# A nanobody against a Microvirgula secretion protein

The nanobody covers a stretch of β-strands and neighbouring loops on a secretion protein from Microvirgula, a surface that mixes hydrophobic and charged side chains. All structures and binding effects described here are computed, and none has been measured.

Target: MNTTPIDTVTPFLAAHGIIAGTACLGRSDVVIGRRICLPALVLVYRQEGGELIVCDLAAGVQGGAVRAFLQLVRMLAAGVPQLQRIRGLFLERASDPALSRARARLARILEVKGACWQPVAGDDWLVYTLPGKGPDQCR

Starting nanobody: EVQLVESGGGLVQPGGSLRLSCAASGGTSSSPIWGWFRQAPGKEREFVAAIYYVLGITAYADSVKGRFTISADNSKNTAYLQMNSLKPEDTAVYYCAKQTLLGYDDWGQGTLVTVSS

Predicted structure:
Amino acid sequence: MNTTPIDTVTPFLAAHGIIAGTACLGRSDVVIGRRICLPALVLVYRQEGGELIVCDLAAGVQGGAVRAFLQLVRMLAAGVPQLQRIRGLFLERASDPALSRARARLARILEVKGACWQPVAGDDWLVYTLPGKGPDQCR
Amino acid sequence: EVQLVESGGGLVQPGGSLRLSCAASGGTSSSPIWGWFRQAPGKEREFVAAIYYVLGITAYADSVKGRFTISADNSKNTAYLQMNSLKPEDTAVYYCAKQTLLGYDDWGQGTLVTVSS
Repeated sequence: MNTTPIDTVTPFLAAHGIIAGTACLGRSDVVIGRRICLPALVLVYRQEGGELIVCDLAAGVQGGAVRAFLQLVRMLAAGVPQLQRIRGLFLERASDPALSRARARLARILEVKGACWQPVAGDDWLVYTLPGKGPDQCR
Repeated sequence: EVQLVESGGGLVQPGGSLRLSCAASGGTSSSPIWGWFRQAPGKEREFVAAIYYVLGITAYADSVKGRFTISADNSKNTAYLQMNSLKPEDTAVYYCAKQTLLGYDDWGQGTLVTVSS
């Protein structure tokens, strides 16, 4: 069995009945991250050290995507002590107004909790330091 | 509303090089991926290259690995495809796309690349 990079989030989710698939770039074998499909949300994530990167995020077939995401974050913060921060690209998509509204609402909630926008490669990313995990990286 | 415009296509001899550009204009996009695809006459559109530009992760079709390089300058809302060592089988209309990992795509109109003596 080949060794893989340390990924503490995926085994934790599996222990809680959430089985992640893979998400690849284009039609290649290049893995960007792991994909979970929950009734309320679809998430593609990638763990790099103490950082959880939200690679893509959408509402599922049921309502409540923002609540479901925040509950997932709370579960990970409590159960995966290696995690320090979450970051992601939360831009609007004009062709999908419901997705754009959900992302905007999530961003506002995270900003109230201390998250901030940081430029990455010419786009703003939202960065959220998990509670009790050290200084706010935003200022 | 995102509009994608490709440029840089043309006629080139085998072994030559071209650089394609794709400029995005209009509204904000939540699409973290630039992609290049191509379609030769009578064939289906095929994947060429993609970049998840924030992390700099790239992918290439086997037929172009080592010859083509995708890059992006997101401050200019532009992606590039550097095509070296061109072959006649690279002749196609090249399309850029802005894509998500969830299946949503915005497409350009295409630019023709012809590789011929």

Numbering runs sequentially along each chain, without an antibody scheme. Mutations are always in the nanobody, and each mutant is compared with the baseline, the best design so far.

## S29T and L55Y

With S29T and L55Y, the nanobody is predicted to bind worse. In CDR2, Tyr55 rests against target Ile53 and Trp125, where leucine made only light contact. However, nanobody Tyr52 leaves target Cys55, and Ser30 in CDR1 loses its backbone hydrogen bond to target Glu92. Neither mutation can be blamed individually.

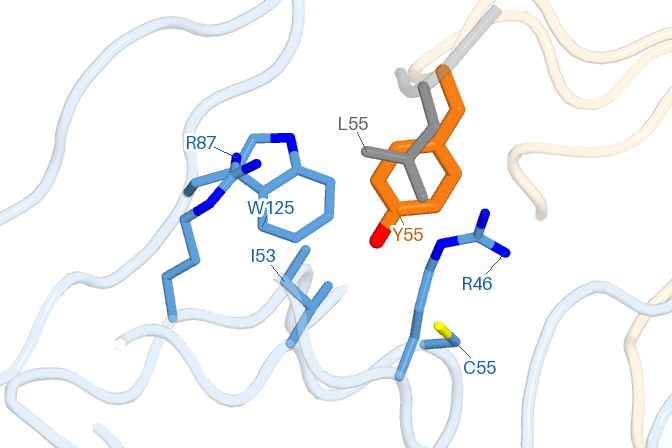
L55Y near target Ile53 and Trp125, with the old side chain gray, the new one orange and target residues blue. Here and below, any dashes link polar atoms that lie close in one sampled model; only those that persist from model to model count as bonds in the text.

## S31T

S31T leaves predicted affinity about level. Neither serine nor threonine at this CDR1 position holds a steady target contact. Nanobody Ser30 again loses its backbone bond to target Glu92, apparently at little cost.

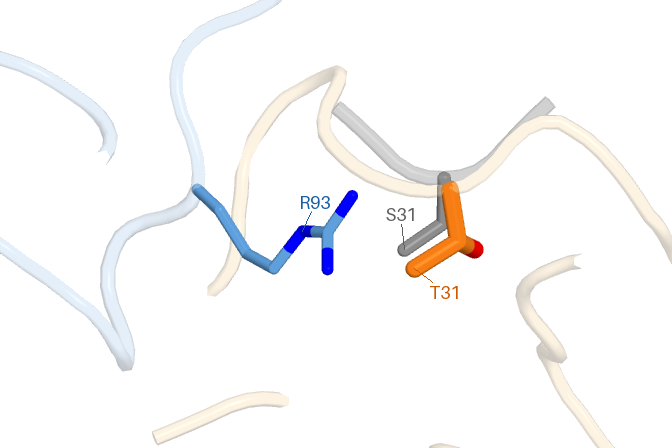
S31T with target Arg93.

## S30Y, V54I, A59M and L101V

Predicted affinity falls sharply with S30Y, V54I, A59M and L101V. The mutant has no reliable modelled pose, so its contacts are unknown. All the replaced residues touched the target, notably Leu101 in CDR3, which nestles among target Ile32, Val44, Cys55 and Asp56.

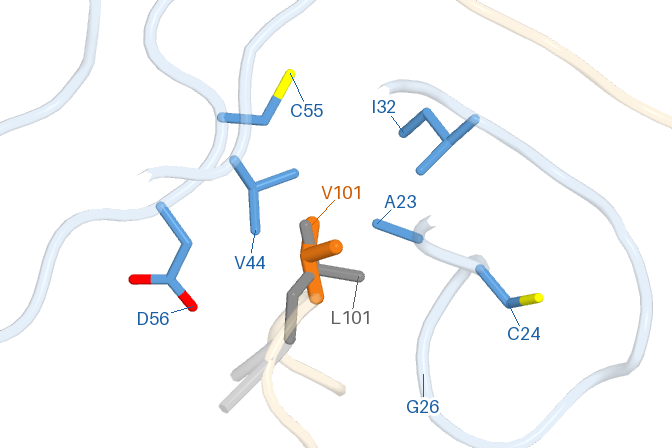
L101V with target Ile32, Val44, Cys55 and Asp56.

## Y53I and I57F

Together, Y53I and I57F are expected to make little difference. In CDR2, position 53 gives up its hydrogen bond to target Asp123, while Phe57 keeps contact with target Ile32 and reaches Arg46. Nanobody Asp105 gains a salt bridge to target Arg27, so gains and losses may cancel.

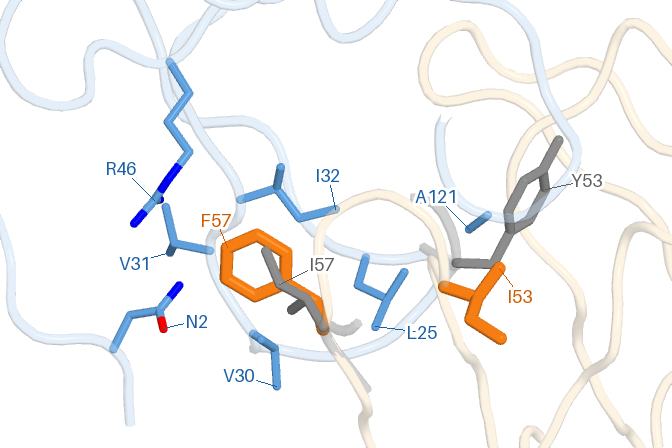
I57F and Y53I with target Ile32, Arg46 and Ala121.

## A50M, Y52F, T100Y and L102Q

The combination of A50M, Y52F, T100Y and L102Q is expected to hurt badly. No dependable complex emerges. In the baseline, Ala50 sits against target Leu25, Tyr52 hydrogen-bonds to the backbone of target Cys55, and Leu102 lies over target Asp56 and Ala58. Crowding, the missing hydroxyl or added polarity could each contribute.

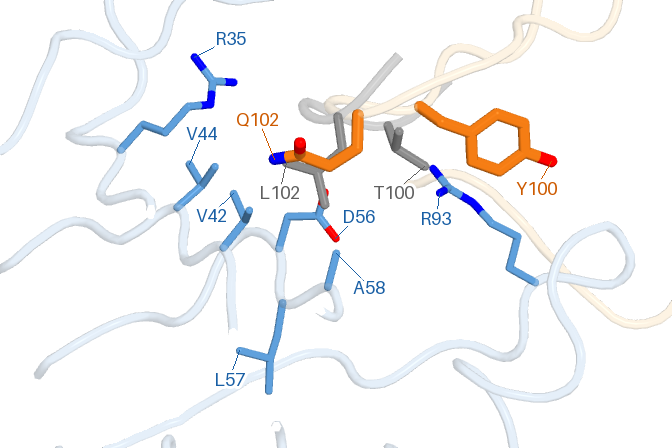
L102Q and T100Y with target Asp56, Ala58 and Arg93.

## P32K, V54M, L55I and L101Y

A mutant carrying P32K, V54M, L55I and L101Y is predicted to bind far worse. Its placement is too uncertain to read contacts from. Tyrosine brings a hydroxyl to the largely hydrophobic site of nanobody Leu101, and losing proline may loosen CDR1, but neither effect is isolated.

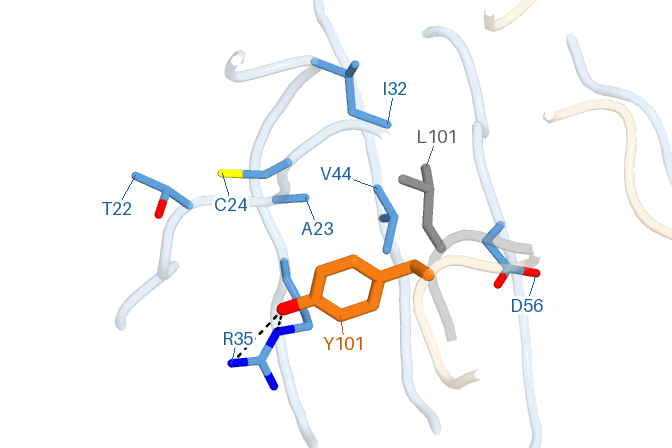
L101Y with target Ile32, Arg35, Val44 and Asp56.

## L102K and Y104M

L102K with Y104M lowers predicted affinity steeply. The model cannot settle on a binding position. The mutations put a charge in place of the leucine covering target Asp56 and Ala58, and remove the ring lying against target Arg93. Any attraction between lysine and Asp56 seems insufficient to compensate.

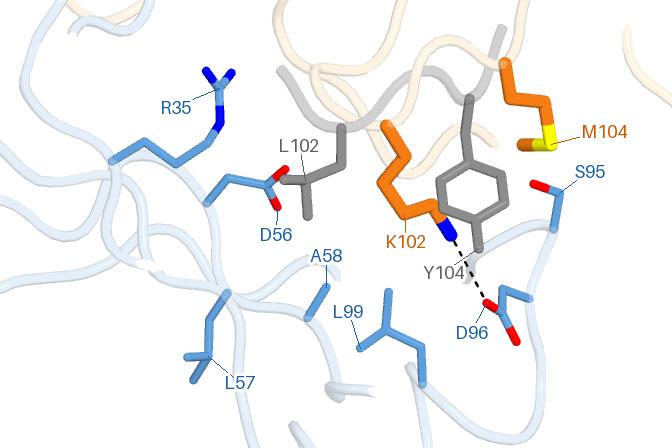
L102K and Y104M with target Asp56, Ala58 and Leu99.

## D106E

Predicted binding hardly changes with D106E. Aspartate at this CDR3 position has no steady partner, and the longer glutamate only grazes target Ser95. The salt bridge from nanobody Asp105 to target Arg27 reappears without evident benefit.

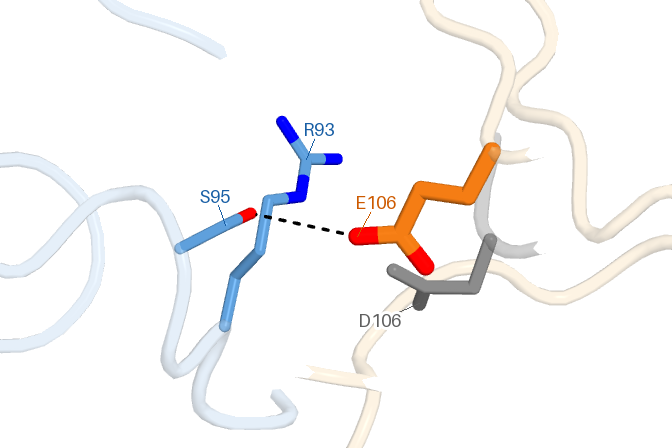
D106E with target Arg93 and Ser95.

## P32S, A50V, L102I and Y104K

Combining P32S, A50V, L102I and Y104K causes a large fall in predicted affinity. Ile102 gains contact with target Val42, Val44 and Leu57, and Val50 still meets target Leu25. Lys104, however, loses the tyrosine's contact with target Arg93, plausibly through charge repulsion. Nanobody Tyr52 and Ala59 also lose contacts, so the cause remains uncertain.

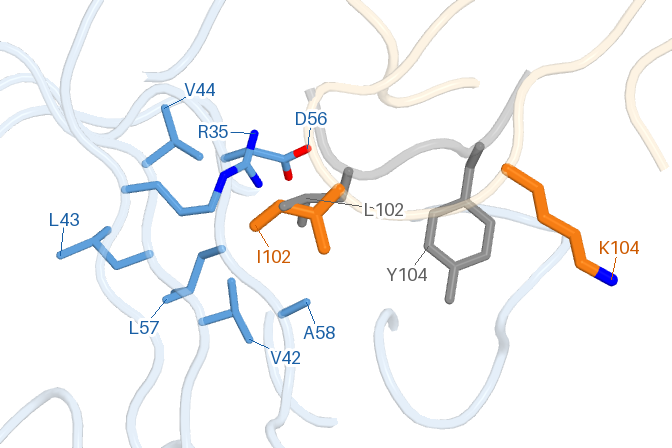
L102I and Y104K with target Val42, Val44, Asp56 and Ala58.

## I33F

I33F is expected to hurt binding. Both side chains at this CDR1 position touch target Leu25, but the mutant loses backbone hydrogen bonds from nanobody Leu101 to target Arg35 and from nanobody Ser30 to target Glu92. The bulkier ring may nudge neighbouring loops out of place.

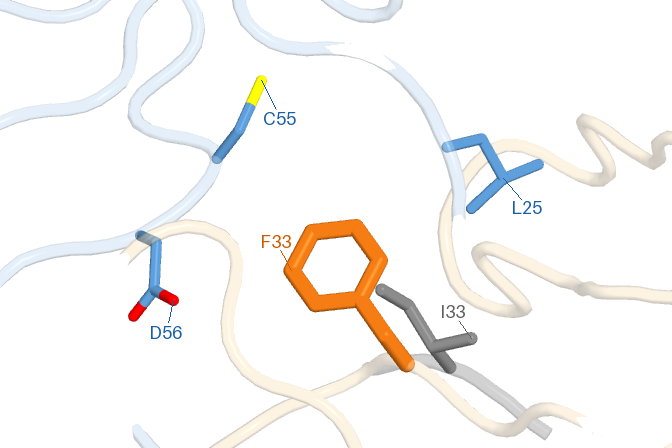
I33F with target Leu25, Cys55 and Asp56.

## Y53N

The Y53N mutant is predicted to bind about as well as the baseline. Asparagine loses the hydrogen bond to target Asp123 and merely brushes Ala121, while nanobody Thr28 gains a backbone bond to target Ala94. As with Y53I, the tyrosine appears replaceable.

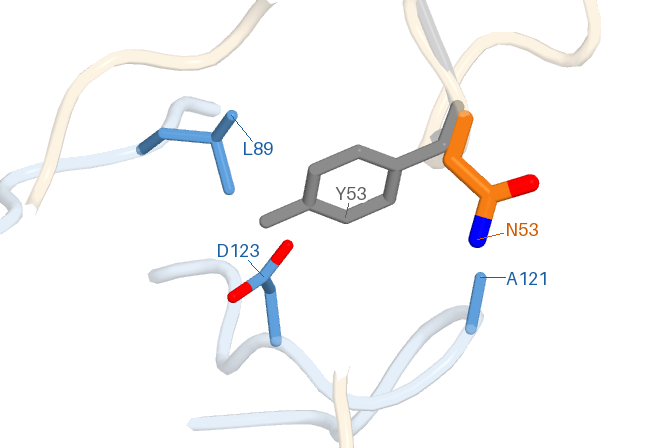
Y53N with target Ala121 and Asp123.

## S29T and L101F

Pairing S29T with L101F has little predicted effect on affinity. Phe101 keeps target Ile32, Val44 and Cys55 and adds Leu25, but loses the backbone bond to Arg35. Nanobody Tyr52 also loses its bond to target Cys55. The site seems to accept a nonpolar ring, with tradeoffs.

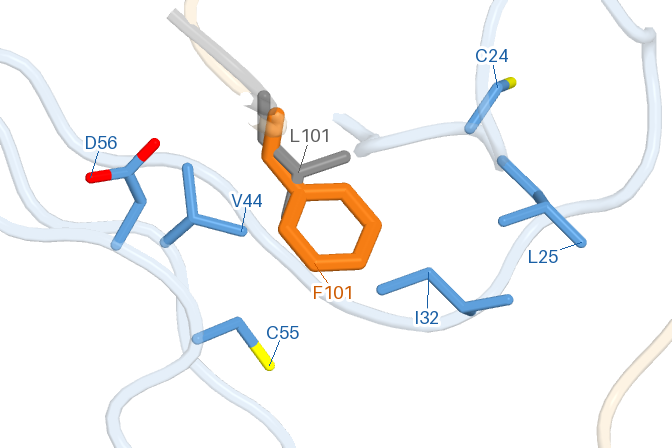
L101F with target Leu25, Ile32, Val44 and Cys55.

## S29Y and I57Q

Predicted affinity falls with S29Y and I57Q. Tyr29 spreads along target Glu92, Arg93 and Ala94, and Gln57 adds a hydrogen bond to target Arg46, so contacts do not readily explain the result. A polar group beside target Ile32 may be costly to strip of water.

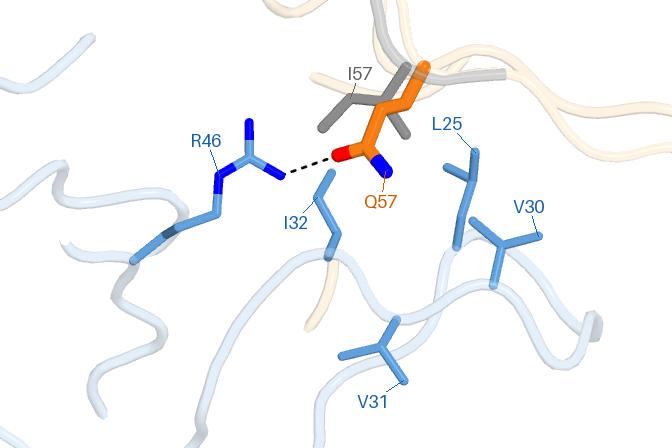
I57Q with target Ile32 and Arg46.

## L102F

L102F is expected neither to help nor to hurt. The ring retains target Asp56 and Ala58 and extends to Val42, Val44 and Leu57. There is apparently room here, but little reward for filling it.

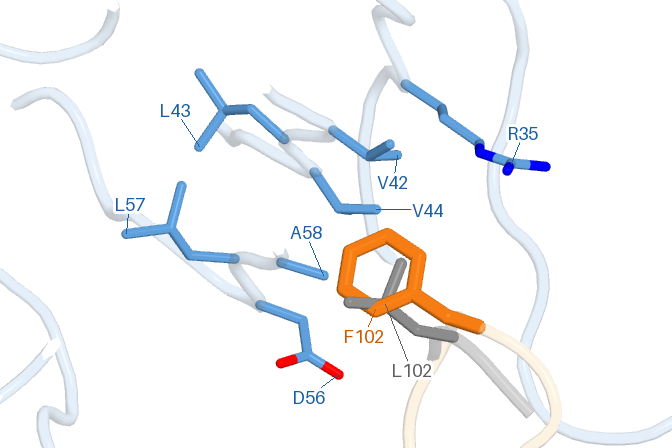
L102F with target Val42, Val44, Asp56, Leu57 and Ala58.

## S29I

With S29I, predicted affinity stays roughly the same. Isoleucine only skims target Leu91, much as serine did. Nanobody Pro32 gains contact with target Leu89, while nanobody Leu101 draws away from target Cys55 and Asp56.

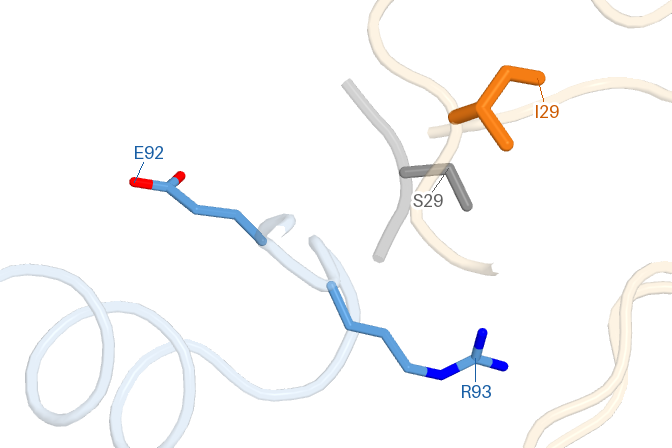
S29I with target Glu92 and Arg93.

## V54G

V54G is predicted to bind better and becomes the baseline. Valine in CDR2 pressed against target Val120 and Trp125, whereas glycine touches them only lightly, and nanobody Ser30 loses its backbone bond to target Glu92. Contacts do not explain the gain. Glycine may let the loop turn with less strain.

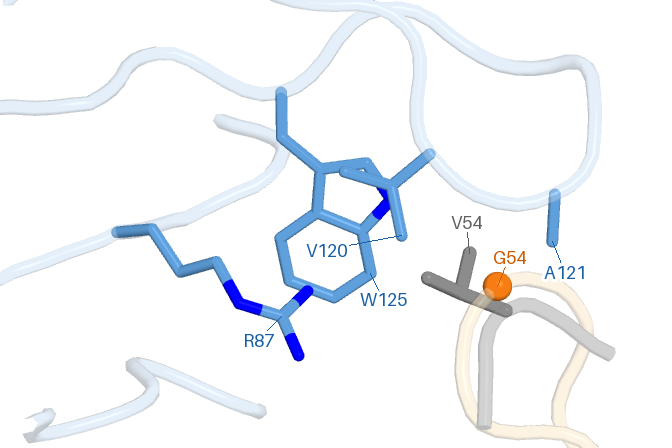
V54G with target Val120, Ala121 and Trp125.

## S30G and G54D

Predicted affinity rises with S30G and G54D, and both are carried forward. Gly30 restores the backbone bond to target Glu92, and nanobody Thr28 and Ser29 gain hydrogen bonds to the same target loop. Asp54 meets target Leu89 and hydrogen-bonds to Trp125, though it sits near the like charge of Asp123. Credit cannot be divided between the mutations.

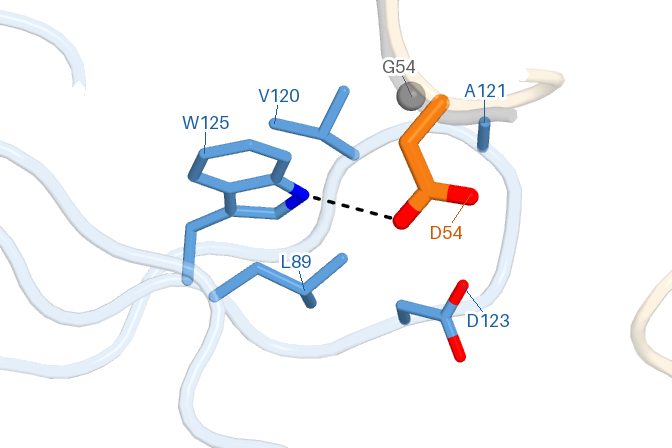
G54D with target Leu89, Asp123 and Trp125.

## S31T, D54G, T100S and L102I

Adding S31T, D54G, T100S and L102I is expected to help, and this mutant becomes the baseline. Gly54 makes a backbone hydrogen bond to target Asp123, plausibly relieving the charge repulsion. Thr31 and Ser100 make only glancing contacts, and Ile102 keeps target Asp56 and Ala58 while losing Val42 and Leu57. In CDR1, Thr28 gains a bond to target Ala94 and Gly30 to target Arg103. No single mutation can claim the improvement.

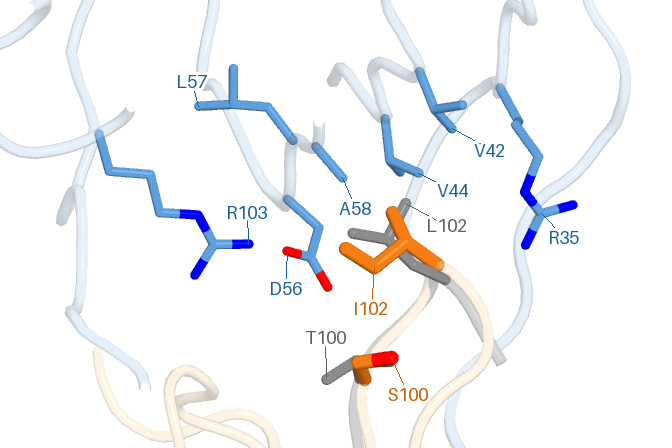
L102I and T100S with target Val42, Asp56 and Ala58.

## The resulting nanobody

The best design carries S30G, S31T, V54G, T100S and L102I. It is predicted to bind far better than the starting nanobody, with a confidently modelled interface.

Sequence: EVQLVESGGGLVQPGGSLRLSCAASGGTSGTPIWGWFRQAPGKEREFVAAIYYGLGITAYADSVKGRFTISADNSKNTAYLQMNSLKPEDTAVYYCAKQSLIGYDDWGQGTLVTVSS

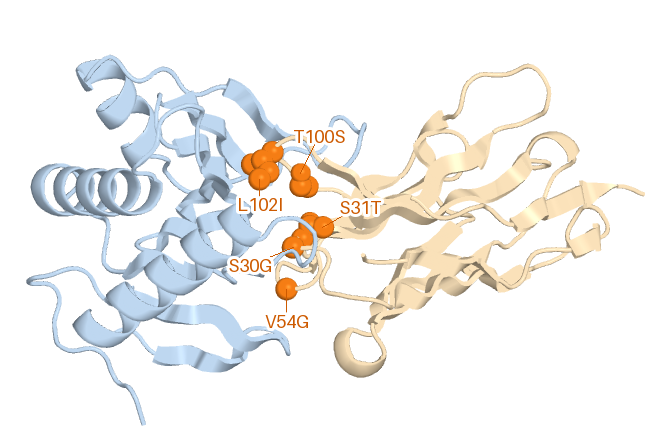
The whole final complex, with the target pale blue, the nanobody pale orange and side chains that differ from the start as orange spheres.

## What this target wants from a binder

The predictions favor hydrophobic cover for the target's strands. Nanobody Leu101 sits among target Ile32, Val44 and Cys55, with backbone bonds to Arg35 and Asp56, and phenylalanine appears tolerable there. Nanobody Tyr52 contacts target Ile32 and hydrogen-bonds to Cys55. Position 102 accepts leucine, isoleucine or phenylalanine over target Asp56 and Ala58. Compact nonpolar residues at nanobody positions 33, 50 and 59 cover target Leu25.

Along the target loop from Glu92 to Ala94, the favored CDR1 has small residues, Thr28, Ser29 and Gly30, that bond largely through backbone atoms. Nanobody Tyr104 lies against target Arg93 and Leu99, and Asp106 forms a salt bridge with Arg93. Glycine at nanobody position 54, beside target Asp123, is the only mutation predicted to help on its own, while position 53 is permissive.

The predictions argue against phenylalanine at nanobody position 33. More tentatively, since these changes came in combinations, they disfavor polar or charged residues at 57 and 102, replacing Tyr104, and changing several central contact residues at once. Extra contact alone is a poor guide to predicted affinity on this surface.